The target is a Nitrosomonas enzyme of the catechol 2,3-dioxygenase-like lactoylglutathione lyase family: MKANAIGINHVALEVGNIDEALKFYGNFLNFEVHEKNEMQAFIYFGDQFINFTKNDNRQPDQKRHIGIAVDNKELVRQTLEQMGIKLLKGPFLDFLDPWGNRVEITTYTNIQYTKADHVLQGMGLGHLKKTEQALAELNARGLGPKKNDDN

The starting binder is a 122-residue nanobody: QVQLQESGGGLVQAGGSLRLSCAAAGRSLSKYIVGWFRQAPGKEREFVGTMIFENGSTYYADSVKGRFIISRDNAKNTVYLQMNSLKPEDTAVYYCAALDYDSSTDRASYYWGQGTQVTVSS

The two are predicted to dock like this:
């Protein structure tokens, strides 16, 4: 008998300075900041978070990365370019932050990752809808919304 | 591959100033994030500050913010660390490092200079 994994609640990212990390990511992401001190901070996207943790002496990510789903990937791309951040090779929107963390940005509406509607509403994002292709991919895996999902 | 050489270290009295240089050879820094780090005797290396070289944006450690200024000279392919209001606890070997991304291997690493000693006497 095994436990069921439900999802990834958070990821920790090591940064050289908590306030400077909040400044960097705050240029292109909206988030709520919790539990902040000189050694850590949580940045929340609804019911999930990233834990910034201070580490002055980390090595950069080789291929390890995290993906952050956003409502407007092209706005993030434009902001990163204005900041002078070089985009990594390939078809995805990948970059390195000032401390060598590799981050990928994805578009929420066209990937299978899904938040509950009431969480999106609480985030002010209740208008976001999956594309027909993303819904088809979810349905093919038995993970699509059910049409008879009443109270 | 980028090669880095720090210079400008030395002995300075507390309250004084010093400017470090990090000259790059082999590659232009225009596509790099360039950082300054330091290591005091018996301590781990610590982050001092970093710059997105292309547009000059900077991010600092709390211990140096307001006292240290990172700047650049594109024509000389050089990053500077202006250190003001120096304190004895700023005594360390100072390193510059370029965060390099190699598209052929899809990997990143720091390339380090050899370091320059800064000693702040009280």
């Amino acid at each position: 008998m095994k436990a069921n994994a439900i999802g990834i609640n958070h990821v920790a990212l090591e940064v050289g300075n908590i306030d400077e990390a909040l400044k960097f990511y705050g240029n292109f992401l909206n988030f709520e900041v919790h539990e902040k001190n000189e050694m850590q901070a949580f940045i929340y996207f609804g019911d999930q978070f990233i834990n910034f943790t201070k580490n002055d002496n980390r090595q950069p990510d080789q291929k390890r990365h995290i993906g952050i789903a956003v409502d407007n990937k092209e706005l993030v791309r434009q902001t990163l370019e204005q900041m002078g951040i070089k985009l990594l090779k390939g078809p995805f929107l990948d970059f390195l932050d000032p401390w060598g963390n590799r981050v990928e940005i994805t578009t929420y509406t066209n990937i299978q990752y899904t938040k509950a509607d009431h969480v999106l509403q609480g985030m002010g994002l209740g208008h976001l809808k999956k594309t027909e292709q993303a819904l088809a991919e979810l349905n093919a895996r038995g993970l699509g919304p059910k049409k008879n999902d009443d109270n | 591959q980028v090669q880095l050489q720090e210079s400008g270290g030395g002995l300075v009295q507390a309250g004084g100033s010093l400017r470090l240089s990090c000259a790059a050879a082999g590659r232009s820094l225009s596509k790099y994030i360039v950082g300054w780090f330091r290591q005091a005797p018996g301590k781990e290396r610590e982050f001092v500050g970093t710059m997105i070289f292309e547009n000059g944006s900077t991010y600092y450690a709390d211990s140096v913010k307001g006292r240290f200024i990172i700047s650049r000279d594109n024509a000389k392919n050089t990053v500077y660390l202006q250190m003001n209001s120096l304190k004895p606890e700023d005594t360390a070997v100072y390193y510059c490092a370029a965060l390099d991304y190699d598209s052929s291997t899809d990997r990143a690493s720091y390339y380090w200079g050899q370091g320059t000693q800064v000693t702040v006497s009280s």

The site spans a target helix bearing E20, K23 and F24, a polar loop from D56 to K63, a stretch from M83 to K89, and a nonpolar patch of L96, P98 and W99, with R102 nearby. Numbering runs sequentially along each chain, not by an antibody scheme. All structures and binding effects here are model predictions, not experimental findings. Each candidate is made from the parent, the best design up to that point.

The first candidate, S103D, changes a CDR3 serine whose backbone hydrogen-bonds to target K89. Compared with the parent, it is predicted to enhance affinity, and it is carried forward. The aspartate rests against K89 without that hydrogen bond. A negative charge probably suits this stretch of the target, which presents both K86 and K89.

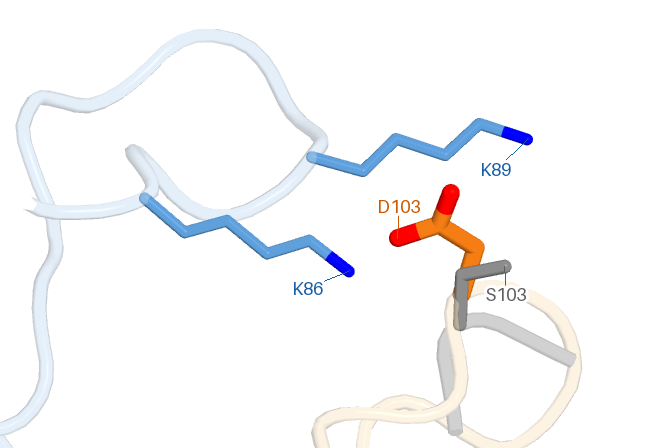
S103D beside target K86 and K89, with the old side chain gray, the new one orange and target residues blue. Only one of the repeated predictions is pictured each time, with dashes for its possible hydrogen bonds; the text follows the consensus of the predictions, so the two can differ.

I33V shortens a CDR1 isoleucine that lies against target P98. Predicted binding is weaker. Valine still reaches P98, but with one carbon fewer it probably fills the space beside the proline ring less well.

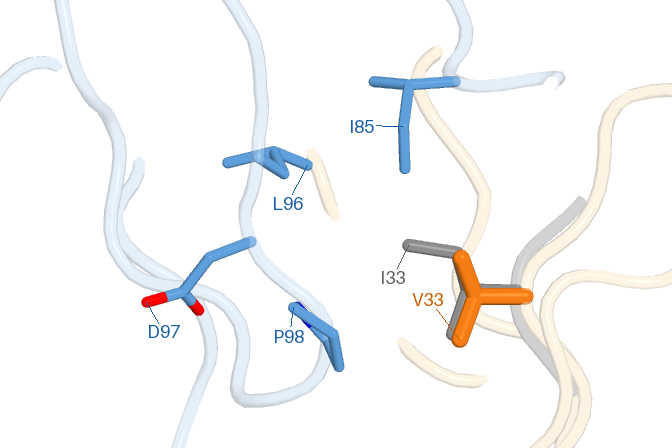
I33V near target I85, L96 and P98.

I33H/Y59L alters that isoleucine along with a CDR2 tyrosine nestled among target E20, K23, F24 and P98. Should the binder carry both, its affinity is expected to fall sharply. The model cannot place this candidate reliably, so its contacts are unknown. A more polar residue at 33 and the lost aromatic ring at 59 could each disturb the packing around P98.

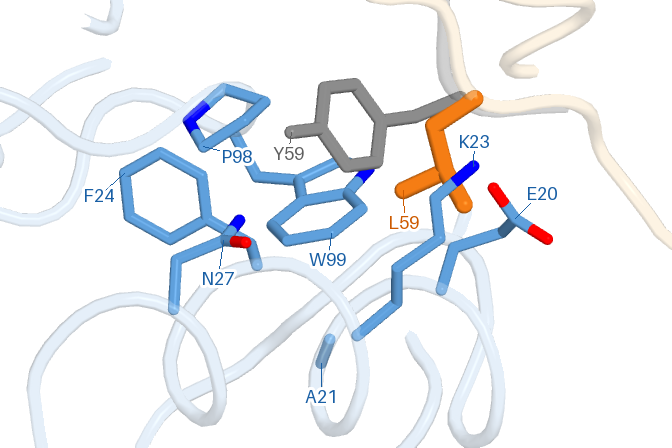
Y59L laid onto the parent's pose, near target E20, K23, F24 and P98.

D103G/Y110N replaces two CDR3 residues, the aspartate touching target K89 and the tyrosine touching target P60. Computed binding comes out far weaker than for the parent, with no dependable structure. Glycine gives up the charge and asparagine the ring, and either loss may matter.

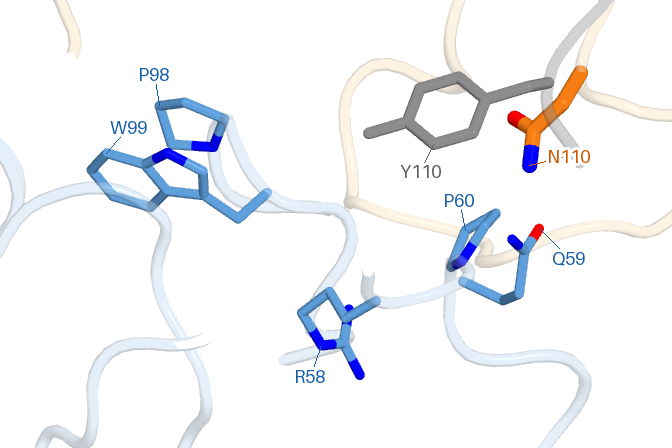
Y110N superimposed on the parent's pose, near target R58, P60 and W99.

Y59W enlarges the ring that sits between the target helix and P98. It is predicted to reduce affinity greatly, and the binding geometry becomes uncertain. Aromatic character alone seems insufficient: the indole may be too bulky, or the tyrosine hydroxyl may be missed.

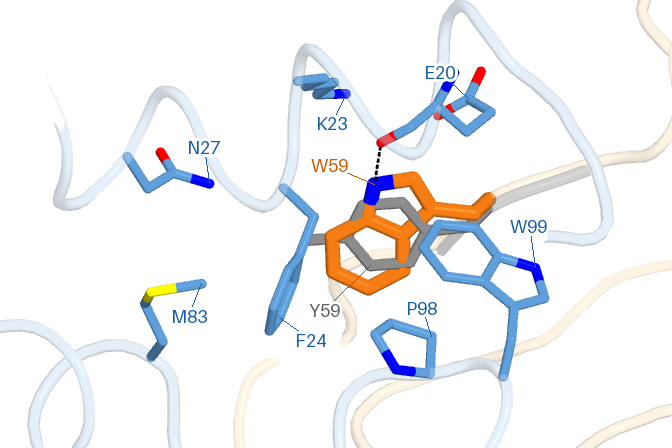
Y59W among target E20, K23, F24 and P98.

Y59D puts a short acid in place of the same tyrosine, next to target E20 and F24. Modelled binding is much weaker, and no clear pose emerges. Aspartate would probably leave F24 poorly covered while bringing a like charge toward E20.

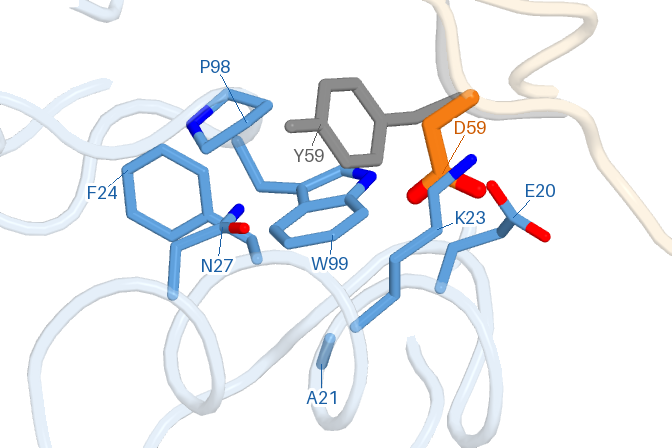
Y59D overlaid on the parent's pose, with target E20, K23 and F24.

Y59R trades the tyrosine on the target helix for a long, positive side chain. With arginine there, affinity is expected to drop steeply. No trustworthy contacts are available. Although arginine could in principle pair with target E20, it is likely a poor substitute for a ring against F24 and P98.

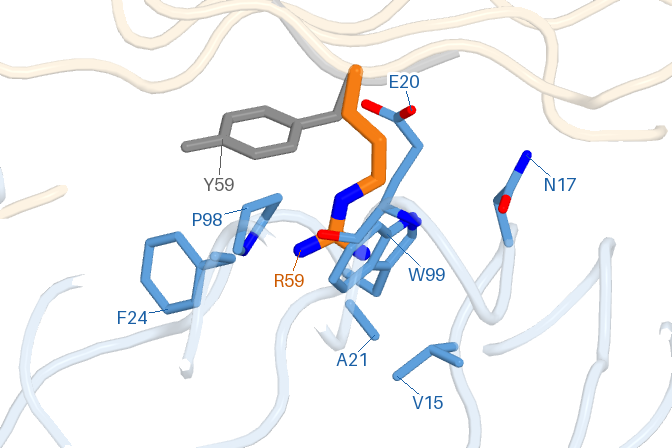
Y59R set onto the parent's pose, near target E20, F24 and P98.

K31Y/I33L changes two CDR1 residues, a lysine that grazes target K86 and the isoleucine on target P98. Predicted binding comes out far below the parent's, without a settled pose. Leucine branches differently from isoleucine and tyrosine adds bulk, so a shape mismatch is plausible at either position.

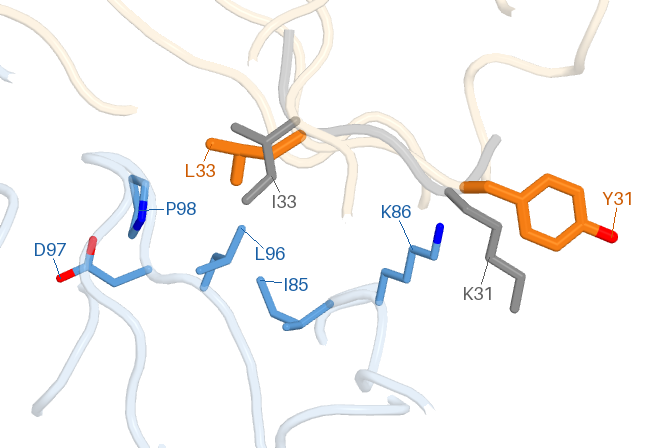
K31Y/I33L near target I85, K86 and P98.

I52L/Y59D alters the CDR2 isoleucine lying on target G84 and I85, together with the tyrosine on the target helix. The pair is predicted to cut affinity severely, and its placement is unreliable. Y59D alone already causes a large loss, so little can be learned about leucine at 52.

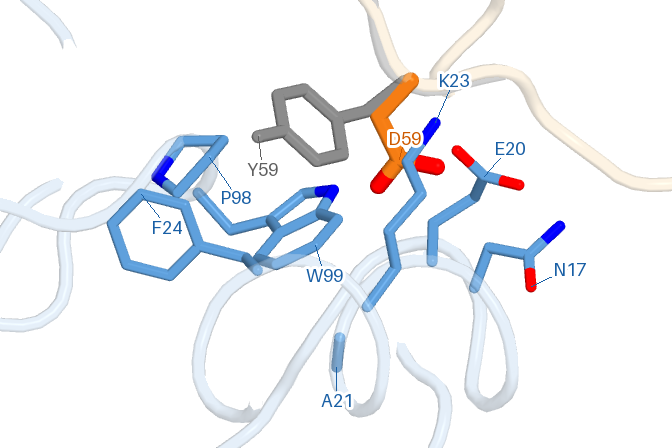
Y59D from this pair, laid onto the parent's pose near target E20, K23 and F24.

S109W swaps a CDR3 serine that only brushes target P60 for the largest side chain. Computed binding is far weaker, and the model finds no convincing arrangement. There may be no room for an indole here, since a light contact need not mean open space.

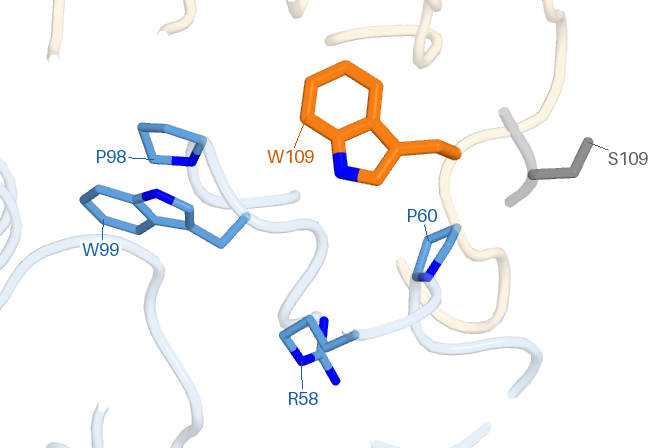
S109W superimposed on the parent's pose, near target R58, P60 and W99.

S28T/D103S changes a CDR1 serine with no lasting target contact and returns the aspartate on target K89 to serine. Should the binder carry both, its predicted affinity falls. T28 makes no steady contact, S103 touches K89 and regains its backbone hydrogen bond, and binder Y101 also meets K89. Losing the negative charge probably outweighs these contacts, in keeping with the first candidate, though S28T may contribute.

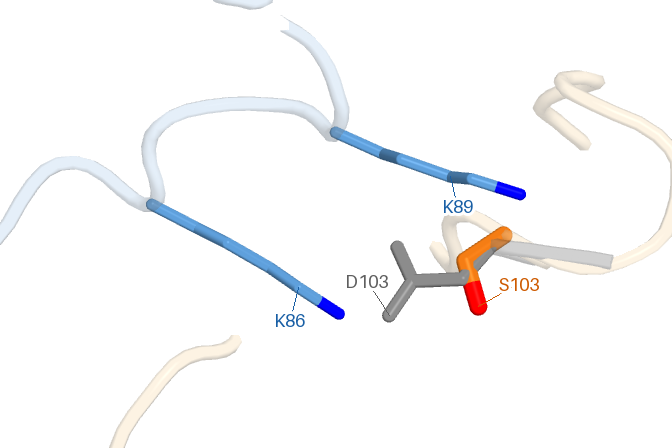
D103S beside target K86 and K89.

Y59R/D103L replaces the tyrosine on the target helix and the aspartate on target K89. Modelled binding comes out much weaker than for the parent, and the interface is unresolved. Y59R could account for this alone, although removing an acid near the target's lysines may add to it.

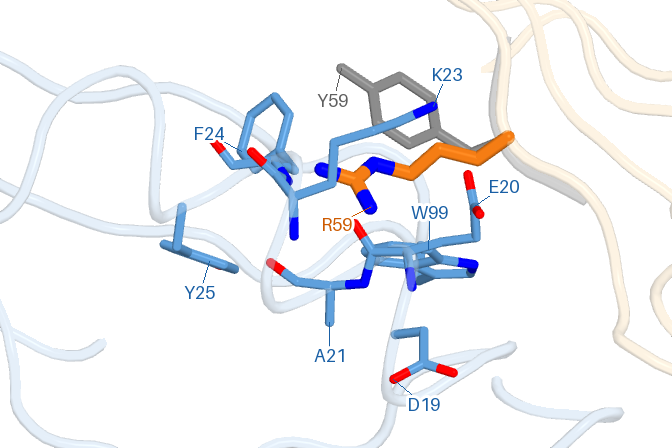
Y59R from this pair, overlaid on the parent's pose near target E20, K23 and F24.

K31L removes the charge from the CDR1 lysine that skims target K86. Relative to the parent, it is predicted to reduce affinity. Leucine makes the same marginal contact. Taking a positive charge away from K86 might seem helpful, and the contacts do not explain the loss.

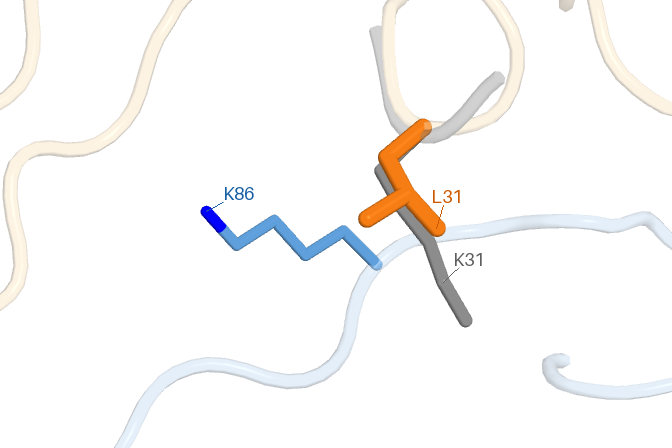
K31L beside target K86.

D106P/S109R changes a CDR3 aspartate salt-bridged to target R102 and the serine at the edge of target P60. Predicted binding is much weaker, with no reliable pose. Proline cannot keep the salt bridge and restricts the backbone, while arginine may crowd position 109. Their effects cannot be separated.

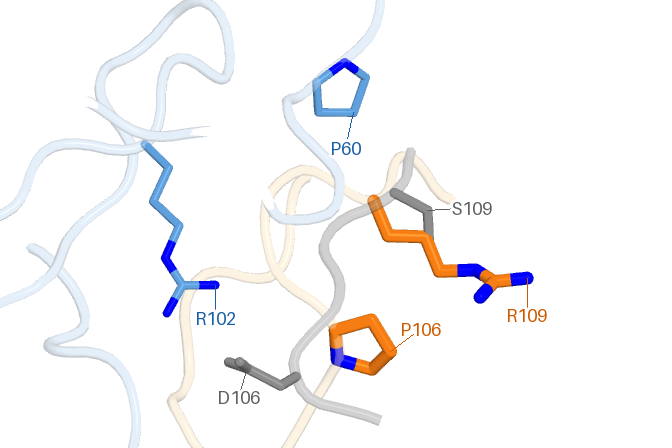
D106P/S109R set onto the parent's pose, with target P60 and R102.

T50A/Y59D trims a CDR2 threonine in slight contact with target P98 and replaces the tyrosine that shares that proline. With both mutations, affinity is expected to fall a long way, and the binder's position is uncertain. The result resembles Y59D alone, leaving the effect of alanine at 50 open.

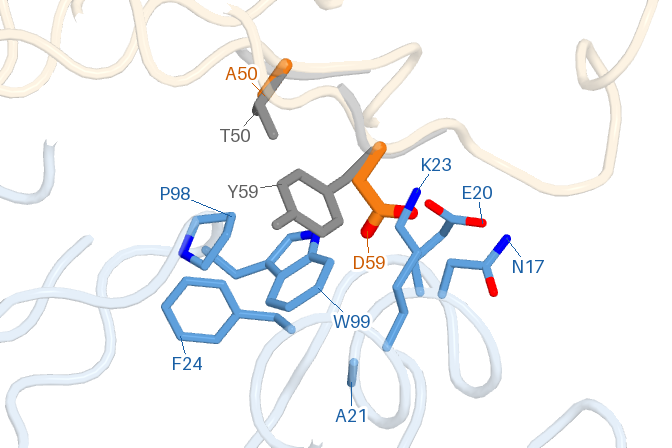
T50A/Y59D laid onto the parent's pose, near target E20, F24 and P98.

Y110K exchanges the CDR3 tyrosine resting on target P60 for a flexible, charged chain. Computed binding comes out far weaker than for the parent, with no dependable contacts to inspect. Aromatic rings pack well against proline, and lysine probably cannot supply that flat surface. Its charge may also sit badly near target R58.

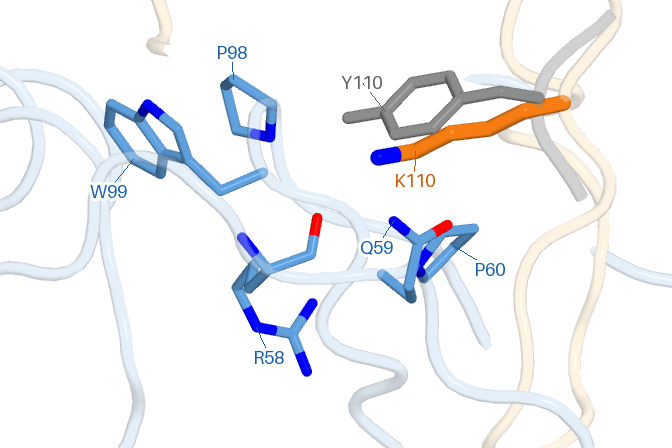
Y110K superimposed on the parent's pose, near target R58, Q59 and P60.

Y59R/D106Y alters the tyrosine on the target helix and the aspartate paired with target R102. It is predicted to lower affinity greatly, and no firm pose results. Tyrosine at 106 cannot form a salt bridge, but the cost of that is masked by Y59R.

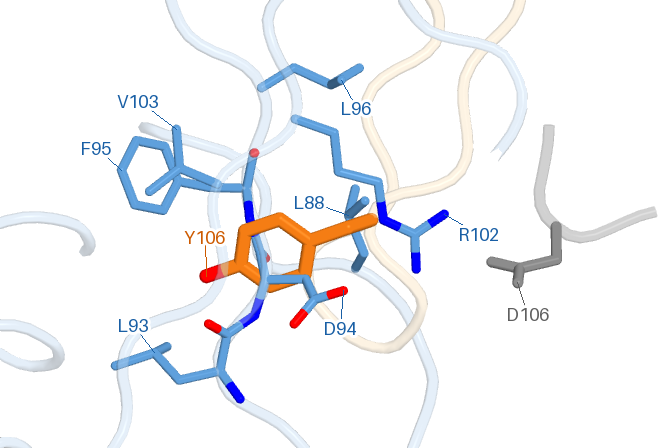
D106Y overlaid on the parent's pose, near target L88, L96 and R102.

Y32L/S57I changes a CDR1 tyrosine and a CDR2 serine, neither in steady contact with the target. Predicted binding is stronger, and this candidate becomes the parent. L32 still has no lasting contact, while I57 now lies against target M83. Binder N55 shifts its hydrogen bond from the backbone of target M83 to that of Q82. The added nonpolar contact with methionine is a plausible source of the gain, but L32 could help indirectly by shaping CDR1, and neither mutation is tested alone.

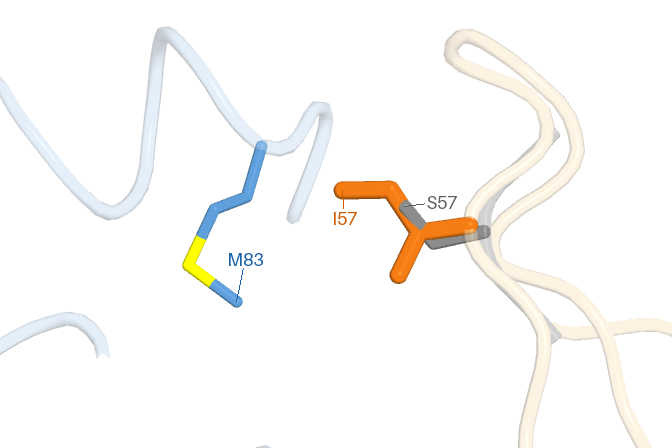
S57I beside target M83.

The best design overall carries Y32L/S57I/S103D and is predicted to bind far better than the starting nanobody: QVQLQESGGGLVQAGGSLRLSCAAAGRSLSKLIVGWFRQAPGKEREFVGTMIFENGITYYADSVKGRFIISRDNAKNTVYLQMNSLKPEDTAVYYCAALDYDDSTDRASYYWGQGTQVTVSS

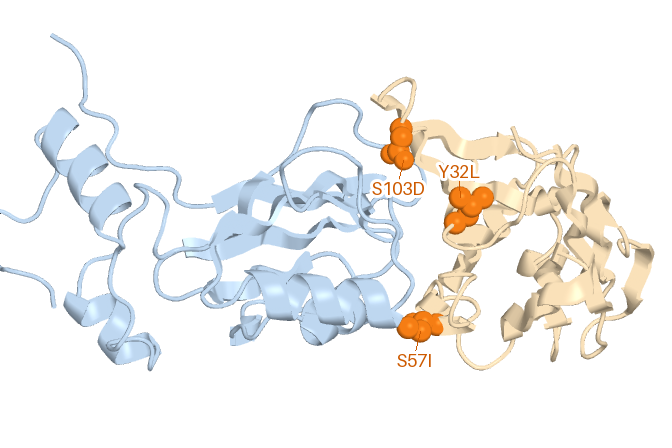
The whole final complex, with the target pale blue, the binder pale orange and the side chains of Y32L/S57I/S103D as orange spheres.

In this modelled complex, binder D103 forms a salt bridge with target K86 and a hydrogen bond to the backbone of K89, while binder D106 pairs with target K63 and R102. The framework also takes part, although no candidate probes it: binder F47 lies on target G16, D56 and W99, and binder K65 pairs with target E20.

Against this target, the predictions favor closely fitted rings and nonpolar side chains, with CDR3 acids facing the target's basic residues. The clearest preferences are tyrosine at binder position 59 for the target helix and P98, tyrosine at 110 for P60, and isoleucine over valine at 33 for P98. Aspartate is favored at 103. It also looks worth keeping at 106, though that rests on contacts and paired mutations. Isoleucine at 57, against target M83, is favored in combination with leucine at 32. The changes to avoid, by the same predictions, are tryptophan or a charge of either sign at 59, lysine at 110, a bulky replacement for serine at 109, and leucine in place of lysine at 31.